# Minibinder variants against Acetobacter acetyl esterase

Target, acetyl esterase from Acetobacter: MACWCFCPVLGGKVAVAGDSAGGNLAAVLAQDGRAGLGPKPVIQLLYYPSLYGEKLFPSHRTYEKGYFLSRRSMQWYGDQYIQKEEDWLHPRFAPGLNPDLQGLPPAVIITAECDPMRDEGTAYAQALERAGVKVIYHCYPGALHAFLNFYAFMPHGKAALRLGGKALKKAFAA

Starting minibinder: QPVIDLLDLEIAEELLDILDPGDEVIAIRIDPDGAVPPRLVIRREGDDTVVVELGDRRVRYTRASLREAIRRARR

Predicted structure:
């Protein structure tokens, strides 16, 4: 079972959220919902997501070593998740490579400044905006990859969760 | 066996104030140890009740029991 299938309670609204590789999966679920392959979320919350497979960005090189999460560590996580080489370039595993982003749900995209994945998040936010999708984007200065897990009780982690919570509240009220 | 951790509980507490009954959030949190954890589903069921599902584990919380679980997890 290679795909993520969701069966929400009938009549309720759904949001999707994820961090790091989980953010990749959340973005894929949002694209699946638009394609009629699952429920259509009212919003997607993407925390420091990986989005572009093996496409390289400047932040990959800048933060390759000496920070909590390196590109090599992210490659290892991807290898545990991806079962075939060609899957790295497929839109279902690299949602940022999908040429058509129109009609996707509103997105919150959170990035960390000192993160190999930073520029992927920035690029996806810009691509969604160009496609007419509403985006709330924020990069936390000084933050490392996966800062929610280590900084949940610190200003950046709490601020990021609060920002996501406000966006969720608006999306569910609409 | 996956465990509902402090962050999951704190997210559920926030969502109790955001979701209407029947609404849910599907969250995928990656484990730094490299395992892809089961999806986390947090669903509002009633005025004061949220259900947290993680893999096969399904726990129903009231606001009071959620605050107690958070208190215990912080110790």
């Amino acid at each position: 079972m290679a795909c993520w299938c969701f069966c929400p309670v009938l009549g309720g609204k759904v949001a999707v959220a994820g961090d790091s590789a989980g953010g990749n999966l959340a973005a894929v679920l949002a694209q699946d919902g638009r394609a009629g392959l699952g429920p259509k979320p009212v919003i997607q919350l993407l925390y420091y997501p990986s989005l572009y497979g093996e496409k390289l960005f400047p932040s990959h090189r800048t933060y390759e070593k000496g920070y909590f999460l390196s590109r090599r560590s992210m490659q290892w996580y991807g290898d545990q998740y991806i079962q075939k080489e060609e899957d790295w370039l497929h839109p279902r595993f690299a949602p940022g490579l999908n040429p058509d982003l129109q009609g996707l749900p509103p997105a919150v995209i959170i990035t960390a400044e000192c993160d190999p994945m930073r520029d992927e998040g920035t690029a996806y936010a810009q691509a969604l905006e160009r496609a007419g999708v509403k985006v709330i984007y924020h990069c936390y200065p000084g933050a490392l990859h996966a800062f929610l897990n280590f900084y949940a009780f610190m200003p950046h982690g709490k601020a990021a969760l609060r920002l996501g919570g406000k966006a969720l509240k608006k999306a569910f009220a609409a | 066996q996956p465990v509902i951790d402090l962050l999951d509980l704190e997210i559920a507490e926030e969502l109790l104030d955001i979701l209407d009954p029947g609404d849910e959030v599907i969250a995928i949190r990656i484990d730094p140890d490299g395992a892809v954890p089961p999806r986390l589903v947090i669903r509002r069921e009633g005025d004061d009740t949220v259900v947290v599902e993680l893999g096969d584990r399904r726990v129903r919380y009231t606001r009071a029991s959620l605050r107690e679980a958070i208190r215990r997890a912080r110790r």

All structures and binding outcomes here are computed predictions, not measurements.

## Leu19→Val

Binder Leu19, in a loop, rests against target Phe172. The predicted effect on affinity is strongly detrimental. Val19 still reaches Phe172, so the contacts do not explain the drop. The starting sequence remains the working design.

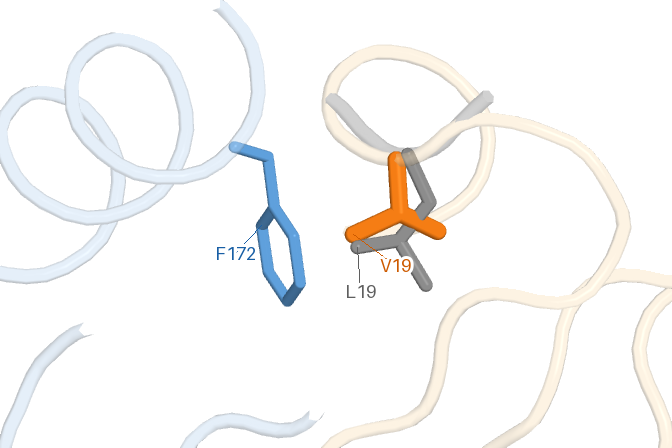
Leu19→Val beside target Phe172, with the old side chain gray, the new one orange and target residues blue. Here and below, any dashes link polar atoms that lie close in one sampled model; the description keeps to bonds found in a majority of the models.

## Asp23→Glu/Glu24→Lys/Ile26→His

In the binder's first strand, Asp23 contacts target Lys13 and Phe172, while Glu24 and Ile26 pair backbones with target Lys13, Ala15 and Ala17. The variant is predicted to bind far less strongly than the working design. The pose changes: Glu23 forms a salt bridge with target Lys169, and His26 pairs with target Cys7. Losing the original strand pairing probably outweighs both.

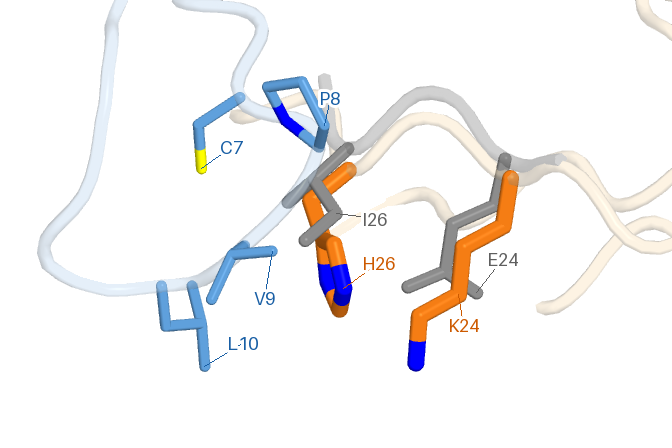
Ile26→His and Glu24→Lys, superimposed near target Cys7, Pro8, Val9 and Leu10.

## Leu6→Phe/Leu7→Phe/Glu24→Asp

In the binder's first helix, Leu6 has no lasting target contact and Leu7 grazes target Leu148 and Leu161; Glu24 lies against target Val14. Predicted binding is much lower. No reliable pose emerges, and the added helix bulk cannot be separated from the shortened strand residue.

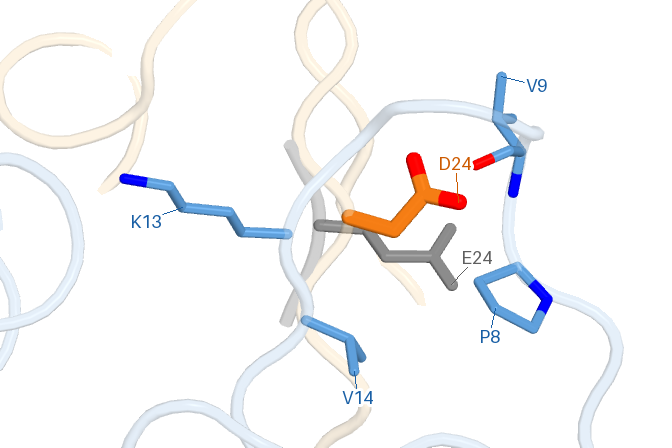
Glu24→Asp, superimposed near target Pro8, Val9, Lys13 and Val14.

## Leu15→Ala

Binder Leu15, in the first helix, only brushes target Leu168. Predicted affinity is severely compromised, and the binder finds no dependable placement. So light a contact cannot account for this; the leucine may instead support the binder's own fold.

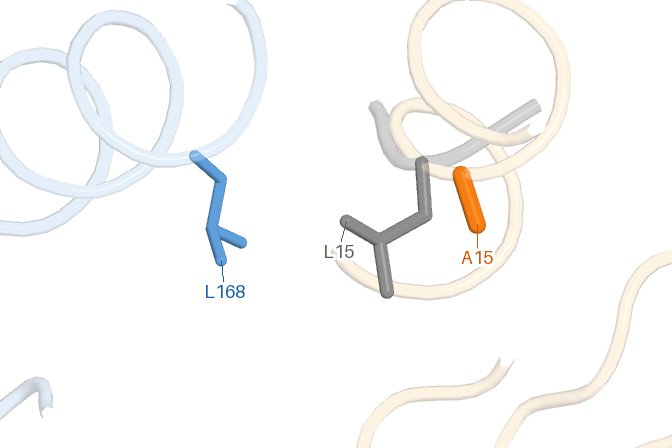
Leu15→Ala beside target Leu168.

## Glu24→Tyr

Binder Glu24 pairs backbones with target Lys13 and Ala15 and touches Val14. The mutant should bind more avidly than the working design. Tyr24 keeps these contacts, lies against target Leu10 and Lys13, and hydrogen-bonds to the backbone of Pro8 and Leu10. Its ring likely suits this largely nonpolar loop while placing a hydroxyl within reach of the main chain. The edit is carried forward.

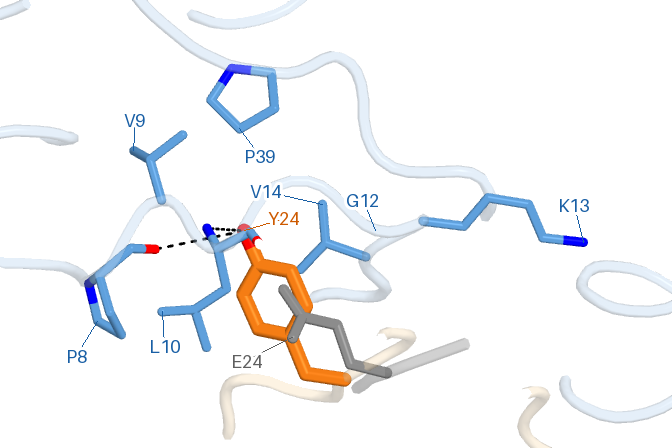
Glu24→Tyr among target Pro8, Leu10, Lys13 and Val14.

## Gln1→Gly

Gln1, at the binder's N-terminus, makes no persistent target contact. The computed effect on affinity is detrimental. Gly1 makes none either, but binder Tyr24 loses its hydrogen bonds to target Pro8 and Leu10, and binder Arg39 its bond to target Phe6. How the edit causes this is unclear.

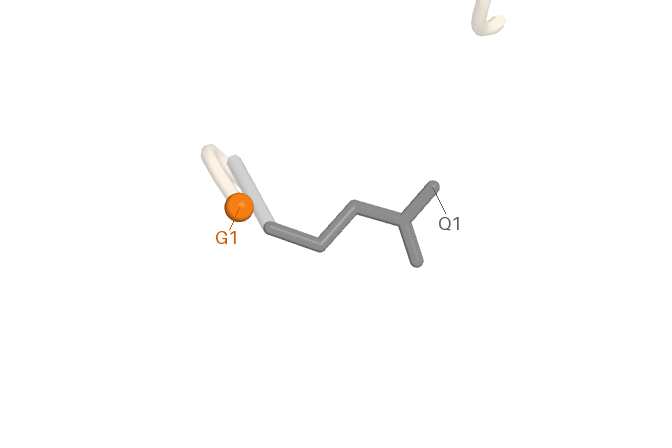
Gln1→Gly, superimposed, with no target residue close enough to draw.

## Ile18→Asn/Ile26→Pro/Ala27→Leu

Binder Ile18, in the first helix, covers target Leu168, Lys169 and Phe172. On the binder's strand, Ile26 pairs with target Ala15 and Ala17, and Ala27 skims Ala17. Modelled binding is far weaker than for the working design, with no convincing pose. Proline lacks the backbone NH used in pairing and asparagine suits a nonpolar patch poorly, so either could be responsible.

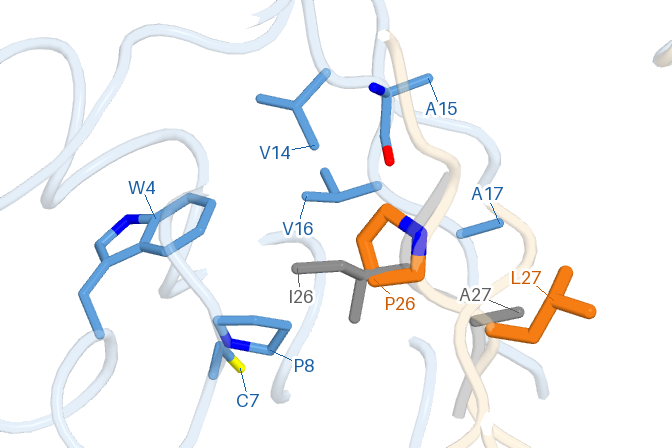
Ile26→Pro and Ala27→Leu, superimposed near target Val14, Ala15, Val16 and Ala17.

## Leu15→Arg/Gly22→Ser/Arg29→Lys

Binder Leu15, Gly22 and Arg29 lightly touch target Leu168, Gly12 and Asp19, respectively. Expected binding is much lower, and no pose is trustworthy. Since Leu15→Ala alone did similar harm, losing that leucine is a plausible cause.

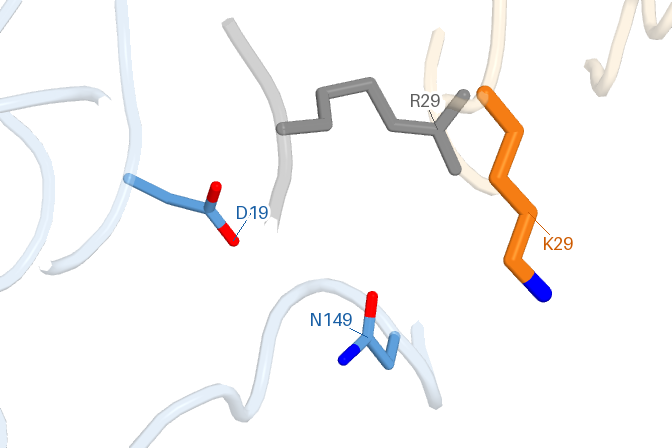
Arg29→Lys, superimposed near target Asp19 and Asn149.

## Tyr24→Trp

Binder Tyr24 hydrogen-bonds to the backbone of target Pro8 and Leu10. Predicted affinity is compromised. Trp24 keeps the strand pairing and meets target Trp4, Val9 and Val14, but loses the loop hydrogen bonds. An aromatic ring alone appears insufficient; tyrosine's shape and hydroxyl probably matter.

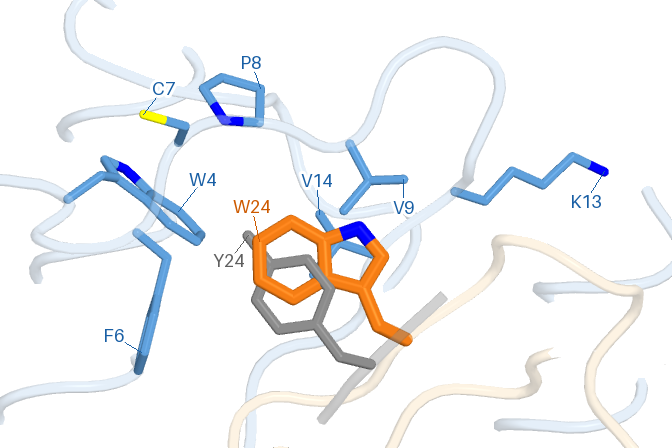
Tyr24→Trp among target Trp4, Pro8, Val9 and Val14.

## Ile18→Leu/Ala27→Ile/Arg29→Ala

Binder Ile18 spans target Leu168, Lys169 and Phe172, while binder Ala27 and Arg29 graze target Ala17 and Asp19. This mutant should bind less avidly than the working design. Positions 27 and 29 remain peripheral, and Leu18 retains only Lys169. Reduced coverage of the target helix is a likely, though not isolated, cause.

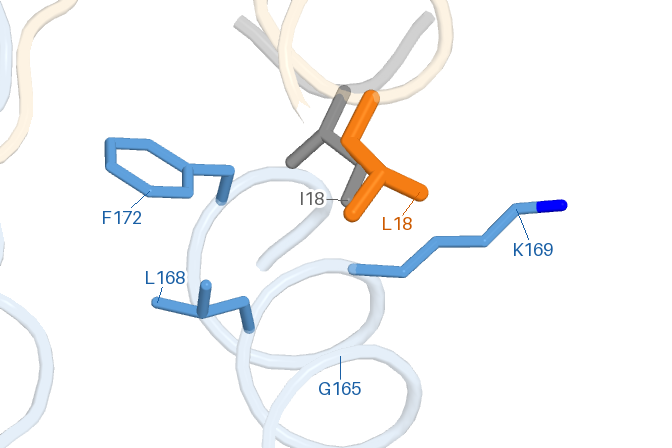
Ile18→Leu beside target Gly165, Leu168, Lys169 and Phe172.

## Val25→Tyr/Ile30→Arg/Arg43→Phe

Binder Val25 contacts target Ala15 and Phe172; binder Ile30 bonds through its backbone to target Asp19 and touches Ser20 and Tyr77; binder Arg43, in the second strand, meets target Leu10. No appreciable effect on affinity is expected. Tyr25 shifts to target Ala17 and Leu168, Arg30 hydrogen-bonds to Tyr77, and Phe43 stays on Leu10. Gains and losses may cancel, and the edits are not kept.

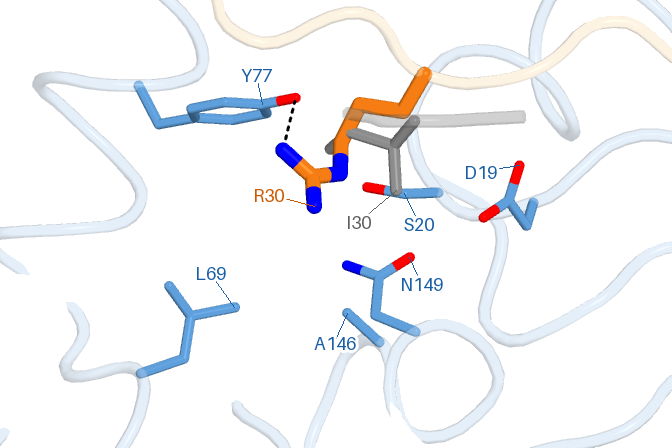
Ile30→Arg near target Asp19, Ser20 and Tyr77.

## Ile11→Ser/Tyr24→Glu/Pro37→Gly

Binder Ile11, in the first helix, has no stable target contact, binder Tyr24 grips the target's Pro8–Leu10 loop, and binder Pro37 brushes target Tyr81. The variant is predicted to bind much less strongly than the working design. Glu24 keeps the strand pairing but not the loop hydrogen bonds. Undoing the tyrosine probably contributes, and the other edits may add to the loss.

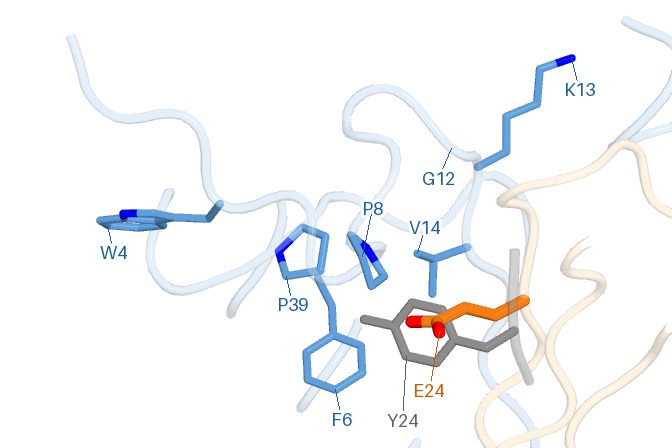
Tyr24→Glu among target Phe6, Pro8, Lys13 and Val14.

## Ala27→Leu/Ile30→Thr/Glu53→Thr

Binder Ala27 skims target Ala17, and binder Ile30 sits by target Asp19, Ser20 and Tyr77. Glu53, in the binder's third strand, has no regular target contact. Predicted binding is higher. Leu27 settles against Ala17, and Thr30 adds hydrogen bonds to the backbone of target Asp19, Ala21 and Gly22. A small hydroxyl side chain plausibly suits the exposed backbone where this target helix begins, though no edit is tested alone. All three enter the working design.

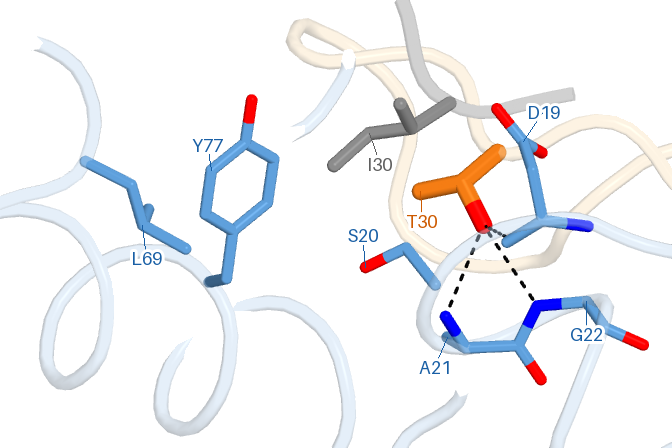
Ile30→Thr beside target Asp19, Ser20, Ala21 and Gly22.

## Asp47→Glu

Binder Asp47 lies in a loop with no sustained target contact. Predicted affinity is essentially unaltered. Glu47 keeps the charge and also stays clear of the target. The working design retains Asp47.

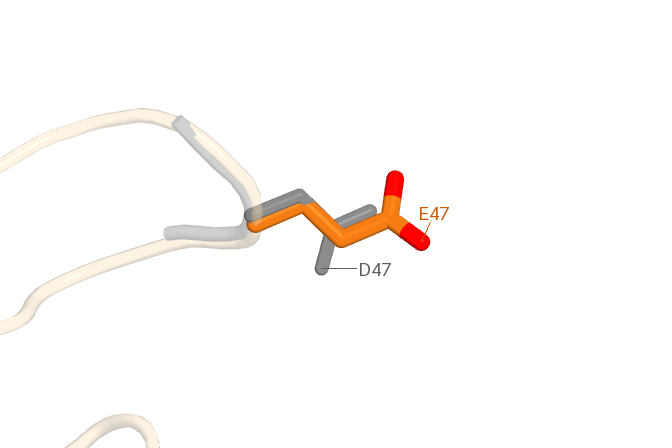
Asp47→Glu, with no target residue close enough to draw.

## Leu7→Phe/Leu19→Glu/Ile28→Ala

Binder Leu7 touches target Tyr151, and binder Leu19 target Phe172. Binder Ile28 pairs with target Ala17 and Asp19 and contacts Gly22 and Leu25. The mutant should bind less avidly than the working design. Ala28 keeps those partners, Phe7 moves to target Tyr47, Leu148 and Leu161, and Glu19 leaves Phe172. Binder Glu10 also loses its hydrogen bond to Tyr151. Weakened contacts at both ends of the binder's helix may be responsible.

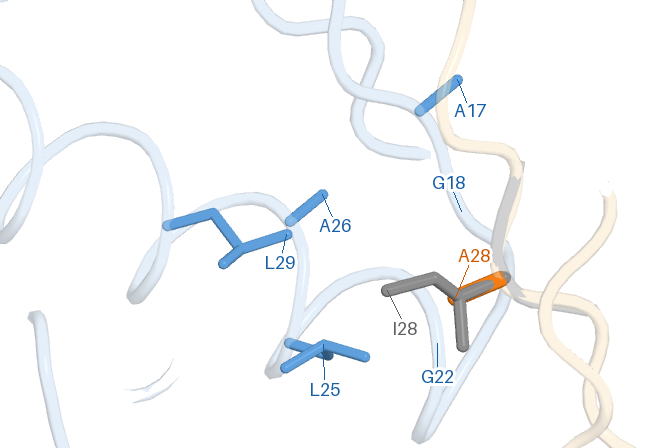
Ile28→Ala near target Ala17, Gly22 and Leu25.

## Glu14→Gln/Pro32→Ile/Pro37→Gly

Binder Glu14, in the first helix, and Pro37, in a loop, have no lasting target contacts; binder Pro32 grazes target Tyr77. The predicted effect on affinity is beneficial. Gln14 hydrogen-bonds to the backbone of target Leu161, Ile32 rests on target Phe150, and Gly37 stays free. Glutamine's amide can donate a hydrogen bond where glutamate cannot, and isoleucine offers a nonpolar face to the ring, so both may help. All three edits are carried forward.

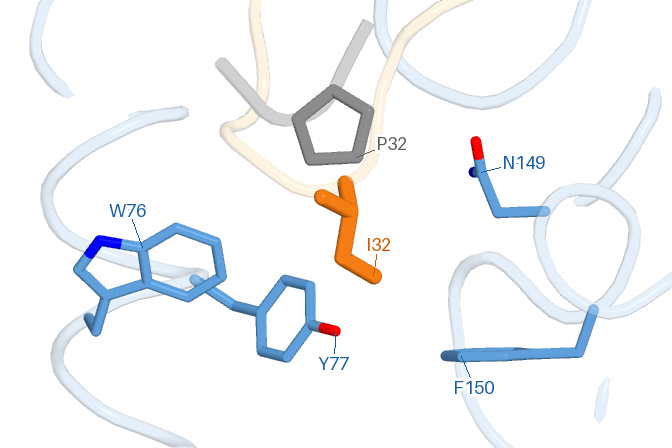
Pro32→Ile near target Trp76, Tyr77, Asn149 and Phe150.

## Leu15→Ile/Leu27→Thr/Arg29→Asn

Binder Leu15 brushes target Leu168, binder Leu27 lies on target Ala17, and binder Arg29 skims target Asp19, Leu148 and Asn149. Computed binding is far weaker than for the working design. The binder docks differently, with Thr27 and Asn29 paired to target Cys5 and Cys3, and Ile15 on target Phe6. This alternative pairing seems a poor substitute, and again the loss accompanies replacement of Leu15.

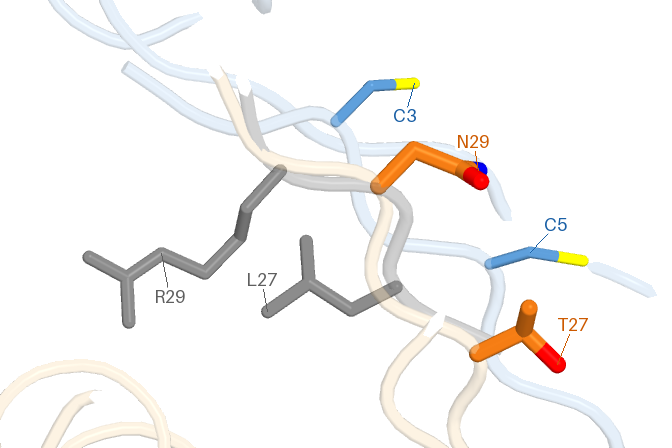
Arg29→Asn and Leu27→Thr, superimposed near target Cys3 and Cys5.

## Leu19→Glu

Binder Leu19 rests against target Phe172. Predicted binding is lower. Glu19 loses that contact, and binder Leu7 and Glu10 disengage from target Tyr151, so this edit alone could explain the decline of the earlier variant containing it. Valine kept the Phe172 contact yet also fared badly, suggesting that leucine's particular shape helps seat the binder's helix.

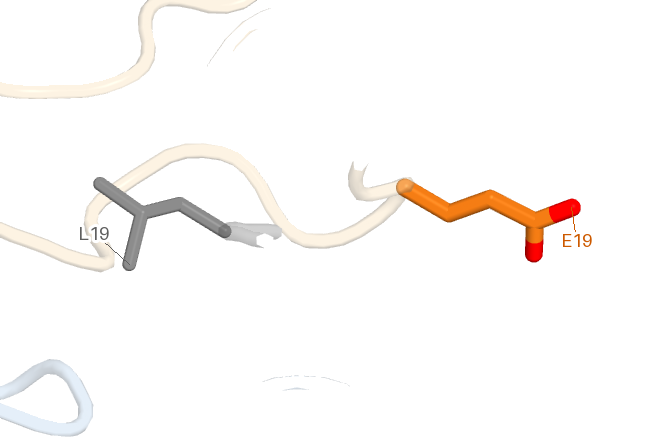
Leu19→Glu, superimposed, with no target residue close enough to draw.

## The final design

The best design combines Glu14→Gln/Glu24→Tyr/Ala27→Leu/Ile30→Thr/Pro32→Ile/Pro37→Gly/Glu53→Thr. It is predicted to bind far better than the start, with a confidently modelled interface.

Final sequence: QPVIDLLDLEIAEQLLDILDPGDYVILIRTDIDGAVGPRLVIRREGDDTVVVTLGDRRVRYTRASLREAIRRARR

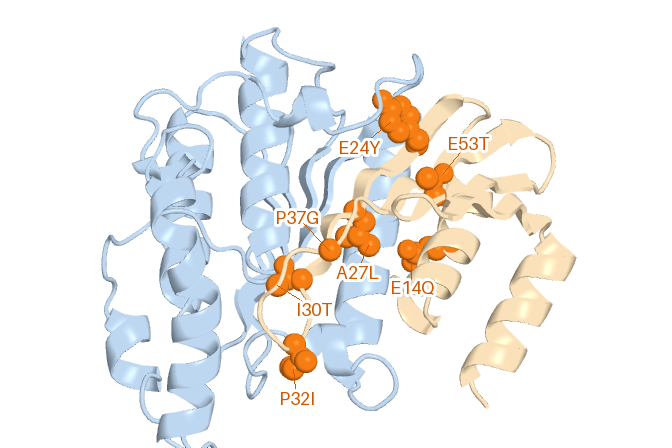
The final complex, with the target pale blue, the binder pale orange and side chains that differ from the start as orange spheres.

## What the target wants

The predictions favor a binder strand whose positions 24, 26 and 28 pair with the target backbone from Lys13 to Asp19. Tyrosine at 24 is the best-supported gain, combining nonpolar contact with hydrogen bonds to target Pro8 and Leu10. Aliphatic side chains at binder positions 26 to 28, a small hydroxyl at 30 and a hydrophobe at 32 facing target Phe150 also appear favorable, although these were only varied in combination.

They also favor a binder helix lying along the target's nonpolar surface. Binder Leu6, Leu7 and Glu10 meet target Tyr151, binder Ile11 and the Gln14 amide meet target Leu161, and binder Ile18 and Leu19 cover the patch around target Phe172.

The predictions argue against replacing binder Leu15, despite its slight contact, or binder Leu19, even conservatively. Tryptophan or glutamate at 24 and glycine at 1 are also disfavored, as, less certainly, are changes to binder Ile18 and proline in the pairing strand. New contacts do not appear to repay a loss of the original strand pairing.